The target is a bacterial DUF5615 domain-containing protein.

Target sequence: MPIPVKIDEDLSEEVAAIFAEAGYAVATVRSQGWSGLLDDELWTRVQAEGRWLVTADKAFGDVRQYVPGSHAGIVLIRADHESRRTYRDLARTAVQSFRLEDYPGCLIVITPRGIRVRDWC

Starting binder sequence: MSELEEERERLKKVAEKALNALKKGKKVSEEDLRELIRALKDFIERAKKDENYDKESIEYFEESLKFFEEEMEEGSATEPEVAFQLNLILGILQ

The two are predicted to dock like this:
């Protein structure tokens, strides 16, 4: 069964396509009409669907609020230059390098320097 | 072939060799890390002299160089962290 993933509205459709092409079950905030939700409402809905959240919103990197092991998982993409090419490049690199199945409940932070995995183990 | 293109092909070969080691379940050898670091340094130096080379890409290569220099000294990176960095290099070099 493909890992279900929600792509936040701050990431492009190109990023969503990259995750879909990598074999994940992708839905987007925009396609579901969820644009403009506050973080807590977005989070509640994503958790209700049992999905990983893929986002560029740094707030979801707060492990005290979004505790690893308590959720399906978070991919946080952080770039110094907020261009579509930068986010596309990082997303493509990530799906080529690891599978979300291997990191249930983790926060995976992706930057131009590399990735960091935050788990509860 | 230009010196930049020669350095690009050298860097590509070394990064691919390192990825192949990871696919076989092995760590990247110290020799291969040294070659990778050397290839990155040479490529970055040459790319900086090319006014048309994408500056954002150079930043990615500089961050990758720092990553592998730290790996040489500490050896603490996990396989997915190393694979990510190698794939970033290769993707940008396309």

All structures and effects on binding described here are computed predictions, not laboratory measurements.

Problem: Binder P80, in helix 4, rests against target F98 and Y103. Does the P80N variant lose affinity?

Solution: Yes, predicted affinity falls sharply. No reliable binding arrangement emerges, probably because polar asparagine suits this aromatic patch poorly.

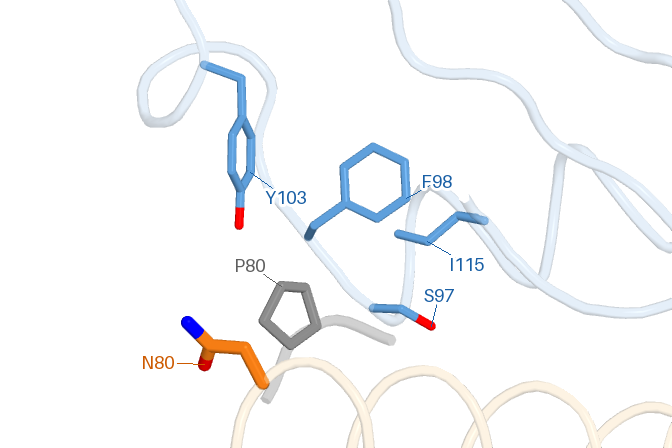
P80N laid onto the earlier pose, with the old side chain gray, the new one orange and target S97, F98, Y103 and I115 blue. In every panel, a dashed line is a polar contact in that particular model; the description keeps to bonds found in a majority of the models.

Problem: P80Y puts an aromatic ring where proline meets target F98 and Y103. What is the likely effect?

Solution: A large predicted loss in binding. The binder's placement is again uncertain, and tyrosine may be too bulky here.

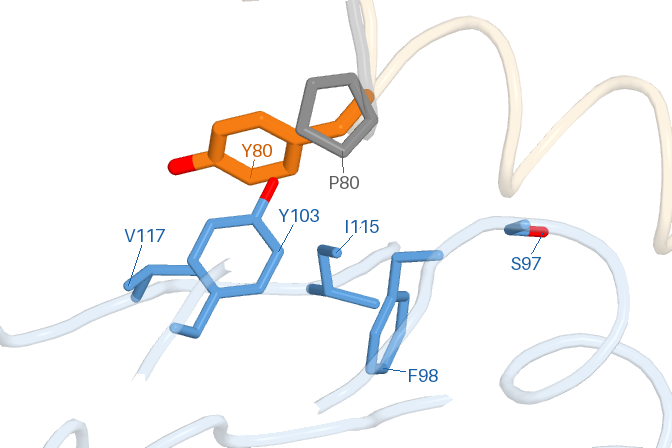
P80Y with target S97, F98, Y103, I115 and V117.

Problem: P80I offers the same target pair a branched aliphatic side chain. Does it leave affinity intact?

Solution: Predicted affinity actually increases greatly, and this variant becomes the running best. Isoleucine keeps target F98 and Y103 and also reaches I115. It seems to fill the hydrophobic patch without asparagine's polarity or tyrosine's bulk.

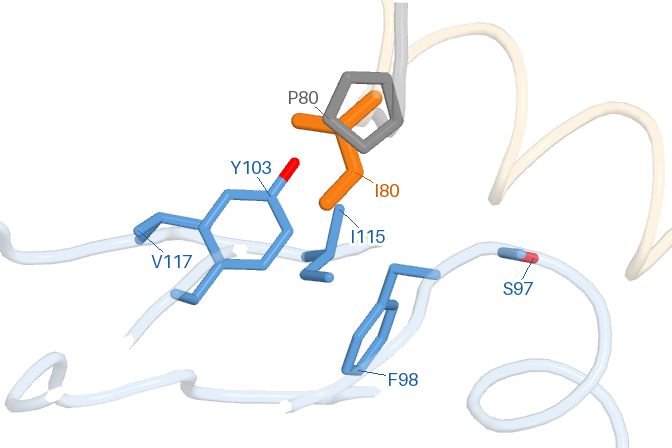
P80I with target S97, F98, Y103, I115 and V117.

Problem: Binder L88, in helix 4, touches target T93. Is L88Y an improvement or a regression over the running best?

Solution: A predicted regression. Tyrosine spreads across target D89, L90, T93 and P112, while binder I92 loses contact with target D89. The ring may disturb neighboring packing.

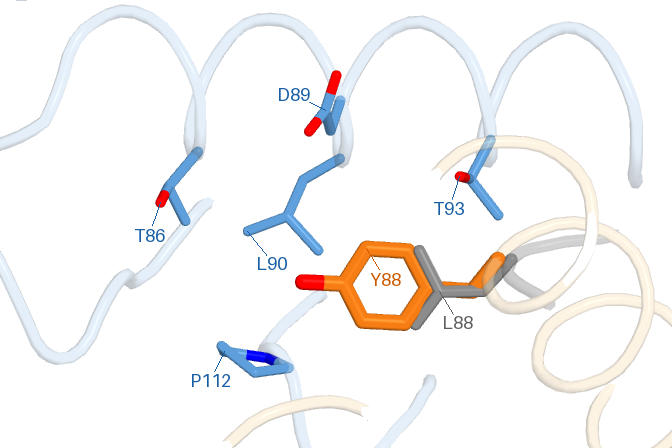
L88Y with target T86, D89, L90, T93 and P112.

Problem: Binder R8, in helix 1, has no lasting contact with the target. Is binding diminished in the R8K variant?

Solution: No, predicted binding is about the same. Lysine keeps the charge and likewise stays off the target, which probably explains the indifference. The substitution is not kept.

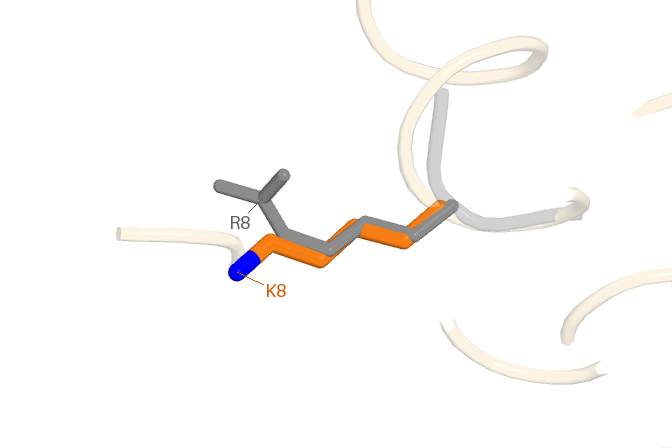
R8K, with no target residue near enough to draw.

Problem: Binder N87, in helix 4, hydrogen-bonds to target S97. True or false: N87R would favor binding.

Solution: False; it is predicted to disfavor binding strongly. Arginine lies against target Q96, the hydrogen bond disappears, and binder I80 leaves target F98 and Y103. A short polar side chain appears to fit better.

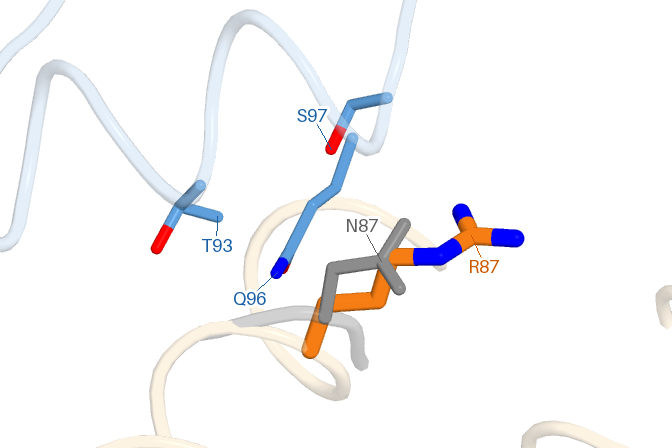
N87R with target T93, Q96 and S97.

Problem: L88H replaces the binder leucine beside target T93 with a polar ring. Does this variant lose affinity?

Solution: Yes, predicted affinity is lost. Histidine touches target P112 and hydrogen-bonds to its backbone but gives up T93. As with tyrosine, binder I92 parts from target D89, suggesting that rings fit less well than leucine.

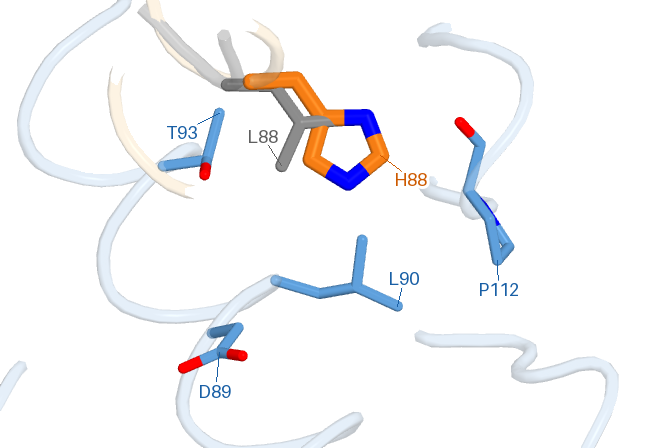
L88H with target D89, L90, T93 and P112.

Problem: Binder E56, in helix 3, hydrogen-bonds to target T86. What is the likely effect of E56W?

Solution: No real change is predicted, and E56 stays. Tryptophan lies against target H81, S83 and R85, perhaps trading the hydrogen bond for packing of similar worth.

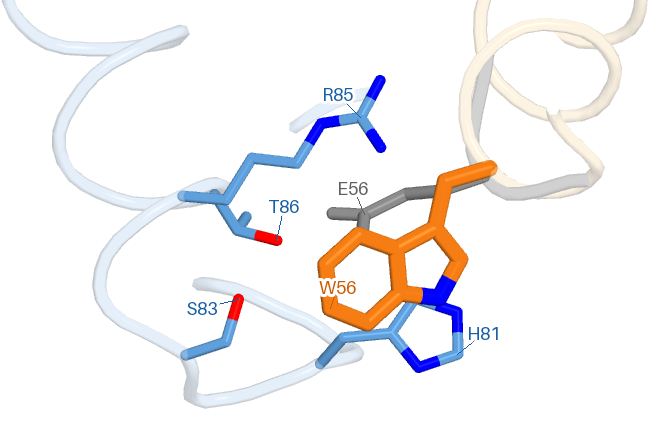
E56W with target H81, S83, R85 and T86.

Problem: Binder E81, in helix 4, leans on the target's strand residue I115. Does E81Q leave affinity intact?

Solution: Predicted affinity increases, so E81Q joins P80I in the running best. Glutamine keeps the packing and hydrogen-bonds to the backbone of target I115. Its amide can donate a hydrogen bond, unlike a carboxylate, which may explain the gain.

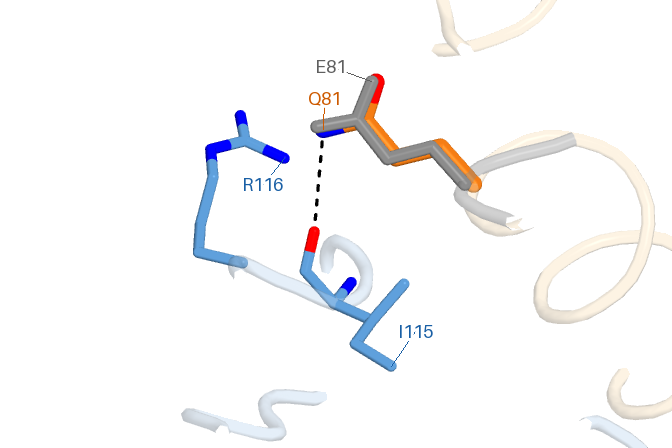
E81Q with target I115 and R116.

Problem: Binder S64, in helix 3, makes no consistent target contact. Is S64R an improvement or a regression?

Solution: A regression in predicted binding. Arginine hydrogen-bonds to the backbone of target P112 and R113, but binder D54 and E56 lose their hold around target R85 and T86. Accommodating the long side chain may cost more than its bonds return.

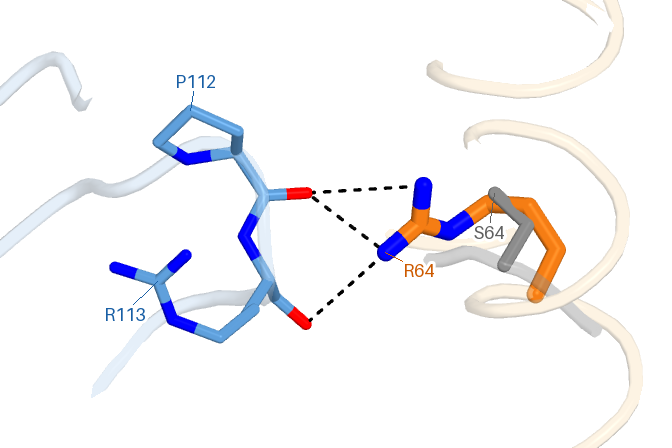
S64R with target P112 and R113.

Problem: With Q81 now in the binder, its N87 still hydrogen-bonds to target S97. Is binding diminished by N87R in this setting?

Solution: Yes, predicted binding is greatly diminished. Arginine touches target Q96 and S97 without forming the hydrogen bond. That loss is common to both N87R variants and is a plausible cause.

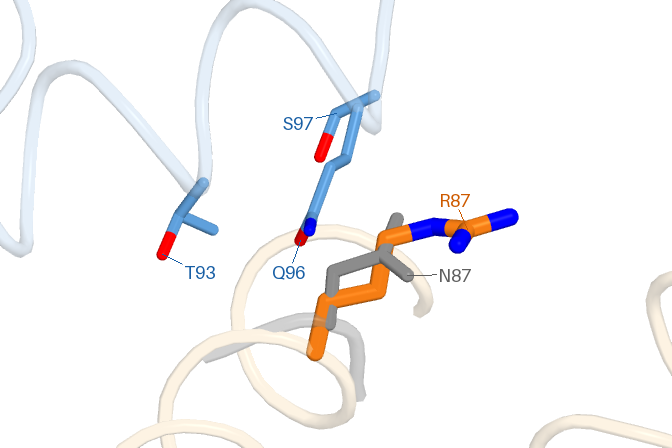
N87R with target T93, Q96 and S97.

Problem: Binder F84, in helix 4, nestles among target T93, A94, S97, I110, G114 and I115. True or false: F84Q would favor binding.

Solution: False; predicted binding is far weaker, with no dependable model of the complex. Polar, flexible glutamine probably cannot replace a ring seated between the target's helix and strands.

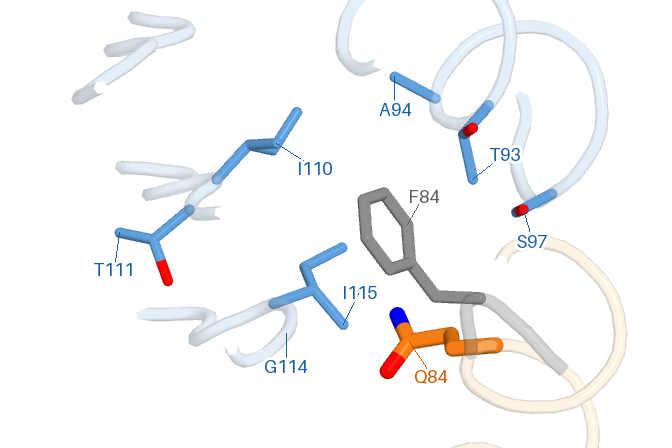
F84Q laid onto the earlier pose, with target T93, A94, S97, I110 and I115.

Problem: Binder Q81 touches target I115 and hydrogen-bonds to its backbone. Does the Q81S variant lose affinity?

Solution: Yes, computed affinity drops. Serine keeps the hydrogen bond but loses the packing, suggesting that side-chain length matters too.

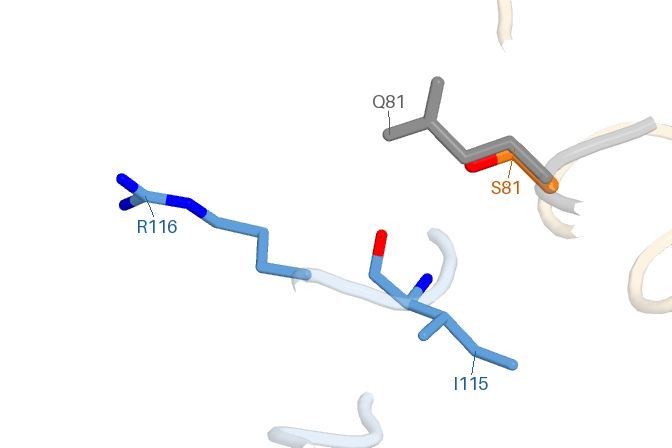
Q81S with target I115 and R116.

Problem: Binder F67, in helix 3, only grazes target R113. What is the likely effect of F67Q?

Solution: A large loss in predicted binding. Glutamine settles against target R113, but the binder shifts on the target. Phenylalanine may support the binder's own structure, holding the interface in position.

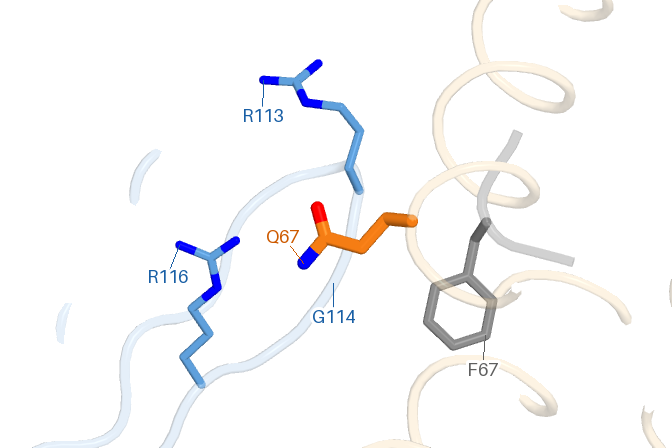
F67Q with target R113, G114 and R116.

Problem: Binder E63, in helix 3, lies against target R113, its salt-bridge partner in the starting design. Does E63R leave affinity intact?

Solution: No, predicted affinity drops. Arginine still touches target R113, placing positive charges close together, so repulsion is the likely reason.

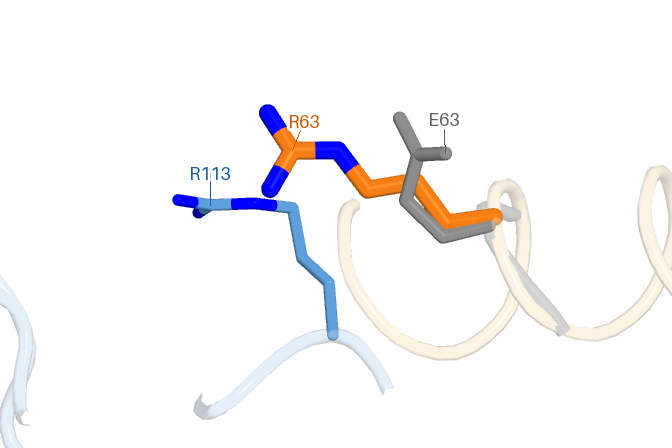
E63R with target R113, the old binder laid onto the new pose.

Problem: Binder Y60, in helix 3, contacts target P112 and D89, hydrogen-bonding to the latter. Is Y60K an improvement or a regression?

Solution: A predicted regression. Lysine finds no stable partner on the target, suggesting that tyrosine's ring and hydroxyl serve this surface better than a flexible charge.

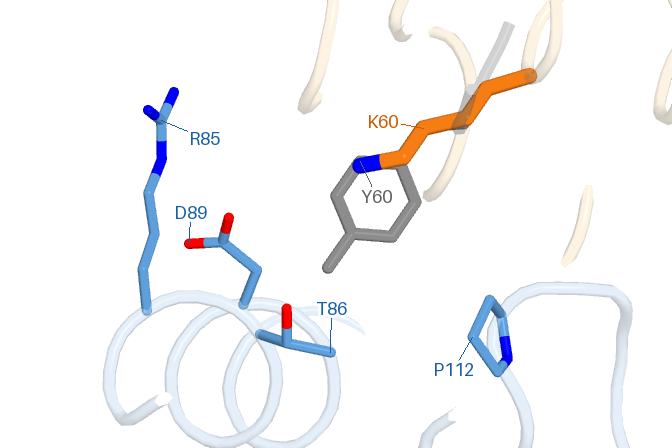
Y60K with target R85, T86, D89 and P112.

Problem: Binder F61, in helix 3, has no persistent target contact. Is binding diminished in the F61L variant?

Solution: No; predicted binding is enhanced, and F61L is kept. Leucine also stays off the target, so its own contacts do not explain the gain. Binder E56 and Y60 now hydrogen-bond to target H81 and D80 respectively, while contacts with target R85 and T86 are lost. Altered packing within the binder may reposition helix 3.

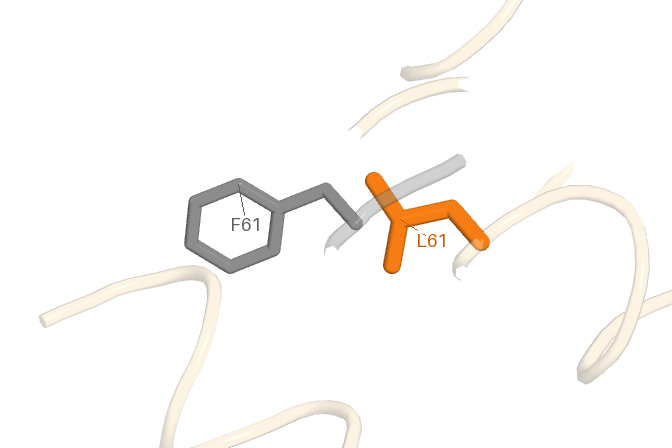
F61L, with no target residue near enough to draw.

Problem: F84T puts a small, branched residue where the binder's ring sits between target T93, A94 and S97 and target I110, G114 and I115. True or false: it would favor binding.

Solution: False; it is expected to disfavor binding strongly. As with glutamine, no convincing bound arrangement appears, which points to a need for hydrophobic bulk.

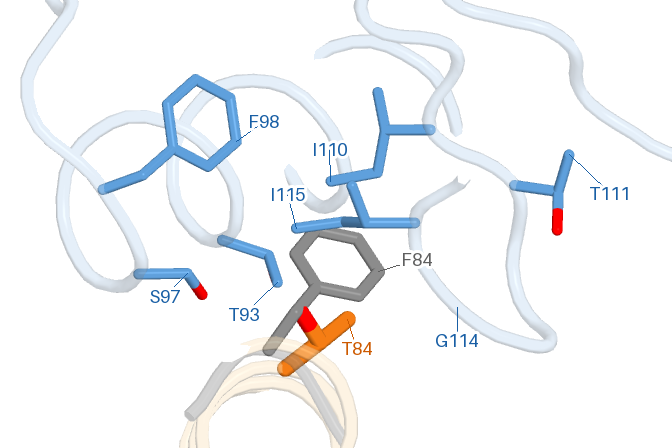
F84T with target T93, S97, F98, I110 and I115.

The overall best design carries P80I, E81Q and F61L. It is predicted to bind far better than the starting design, with a confidently modelled interface.

Final binder sequence: MSELEEERERLKKVAEKALNALKKGKKVSEEDLRELIRALKDFIERAKKDENYDKESIEYLEESLKFFEEEMEEGSATEIQVAFQLNLILGILQ

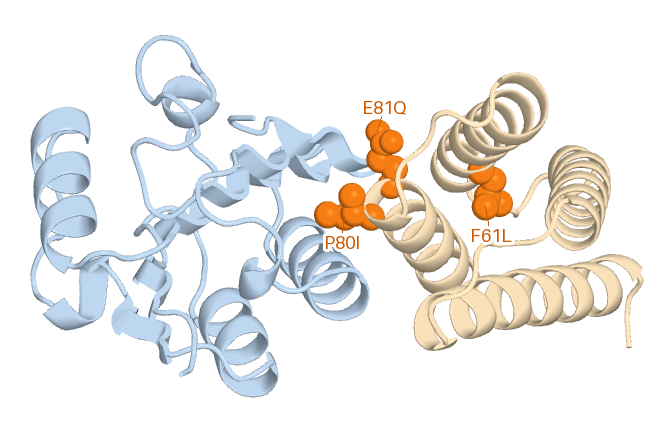
The final complex, with the target pale blue, the binder pale orange and the substituted side chains as orange spheres.

The predictions favor a binder anchored by helix 4, with phenylalanine at 84 between the target's helix and strands and isoleucine at 80 against target F98, Y103, I115 and V117. Around these, they favor leucine at 88 on target T93, asparagine at 87 bonded to target S97, and glutamine at 81, which still touches target I115 in the final design although its hydrogen bond does not persist. On binder helix 3, they favor tyrosine at 60, an acidic residue at 63 facing target R113, and leucine at 61 and phenylalanine at 67, which probably act indirectly.

The binder substitutions to avoid, by these predictions, are polar or small residues at 84, asparagine or tyrosine at 80, serine at 81, rings at 88, glutamine at 67, and long, positively charged side chains at 60, 63, 64 or 87. Added contacts alone do not ensure better predicted binding; the side chain's size and chemistry also need to suit the site.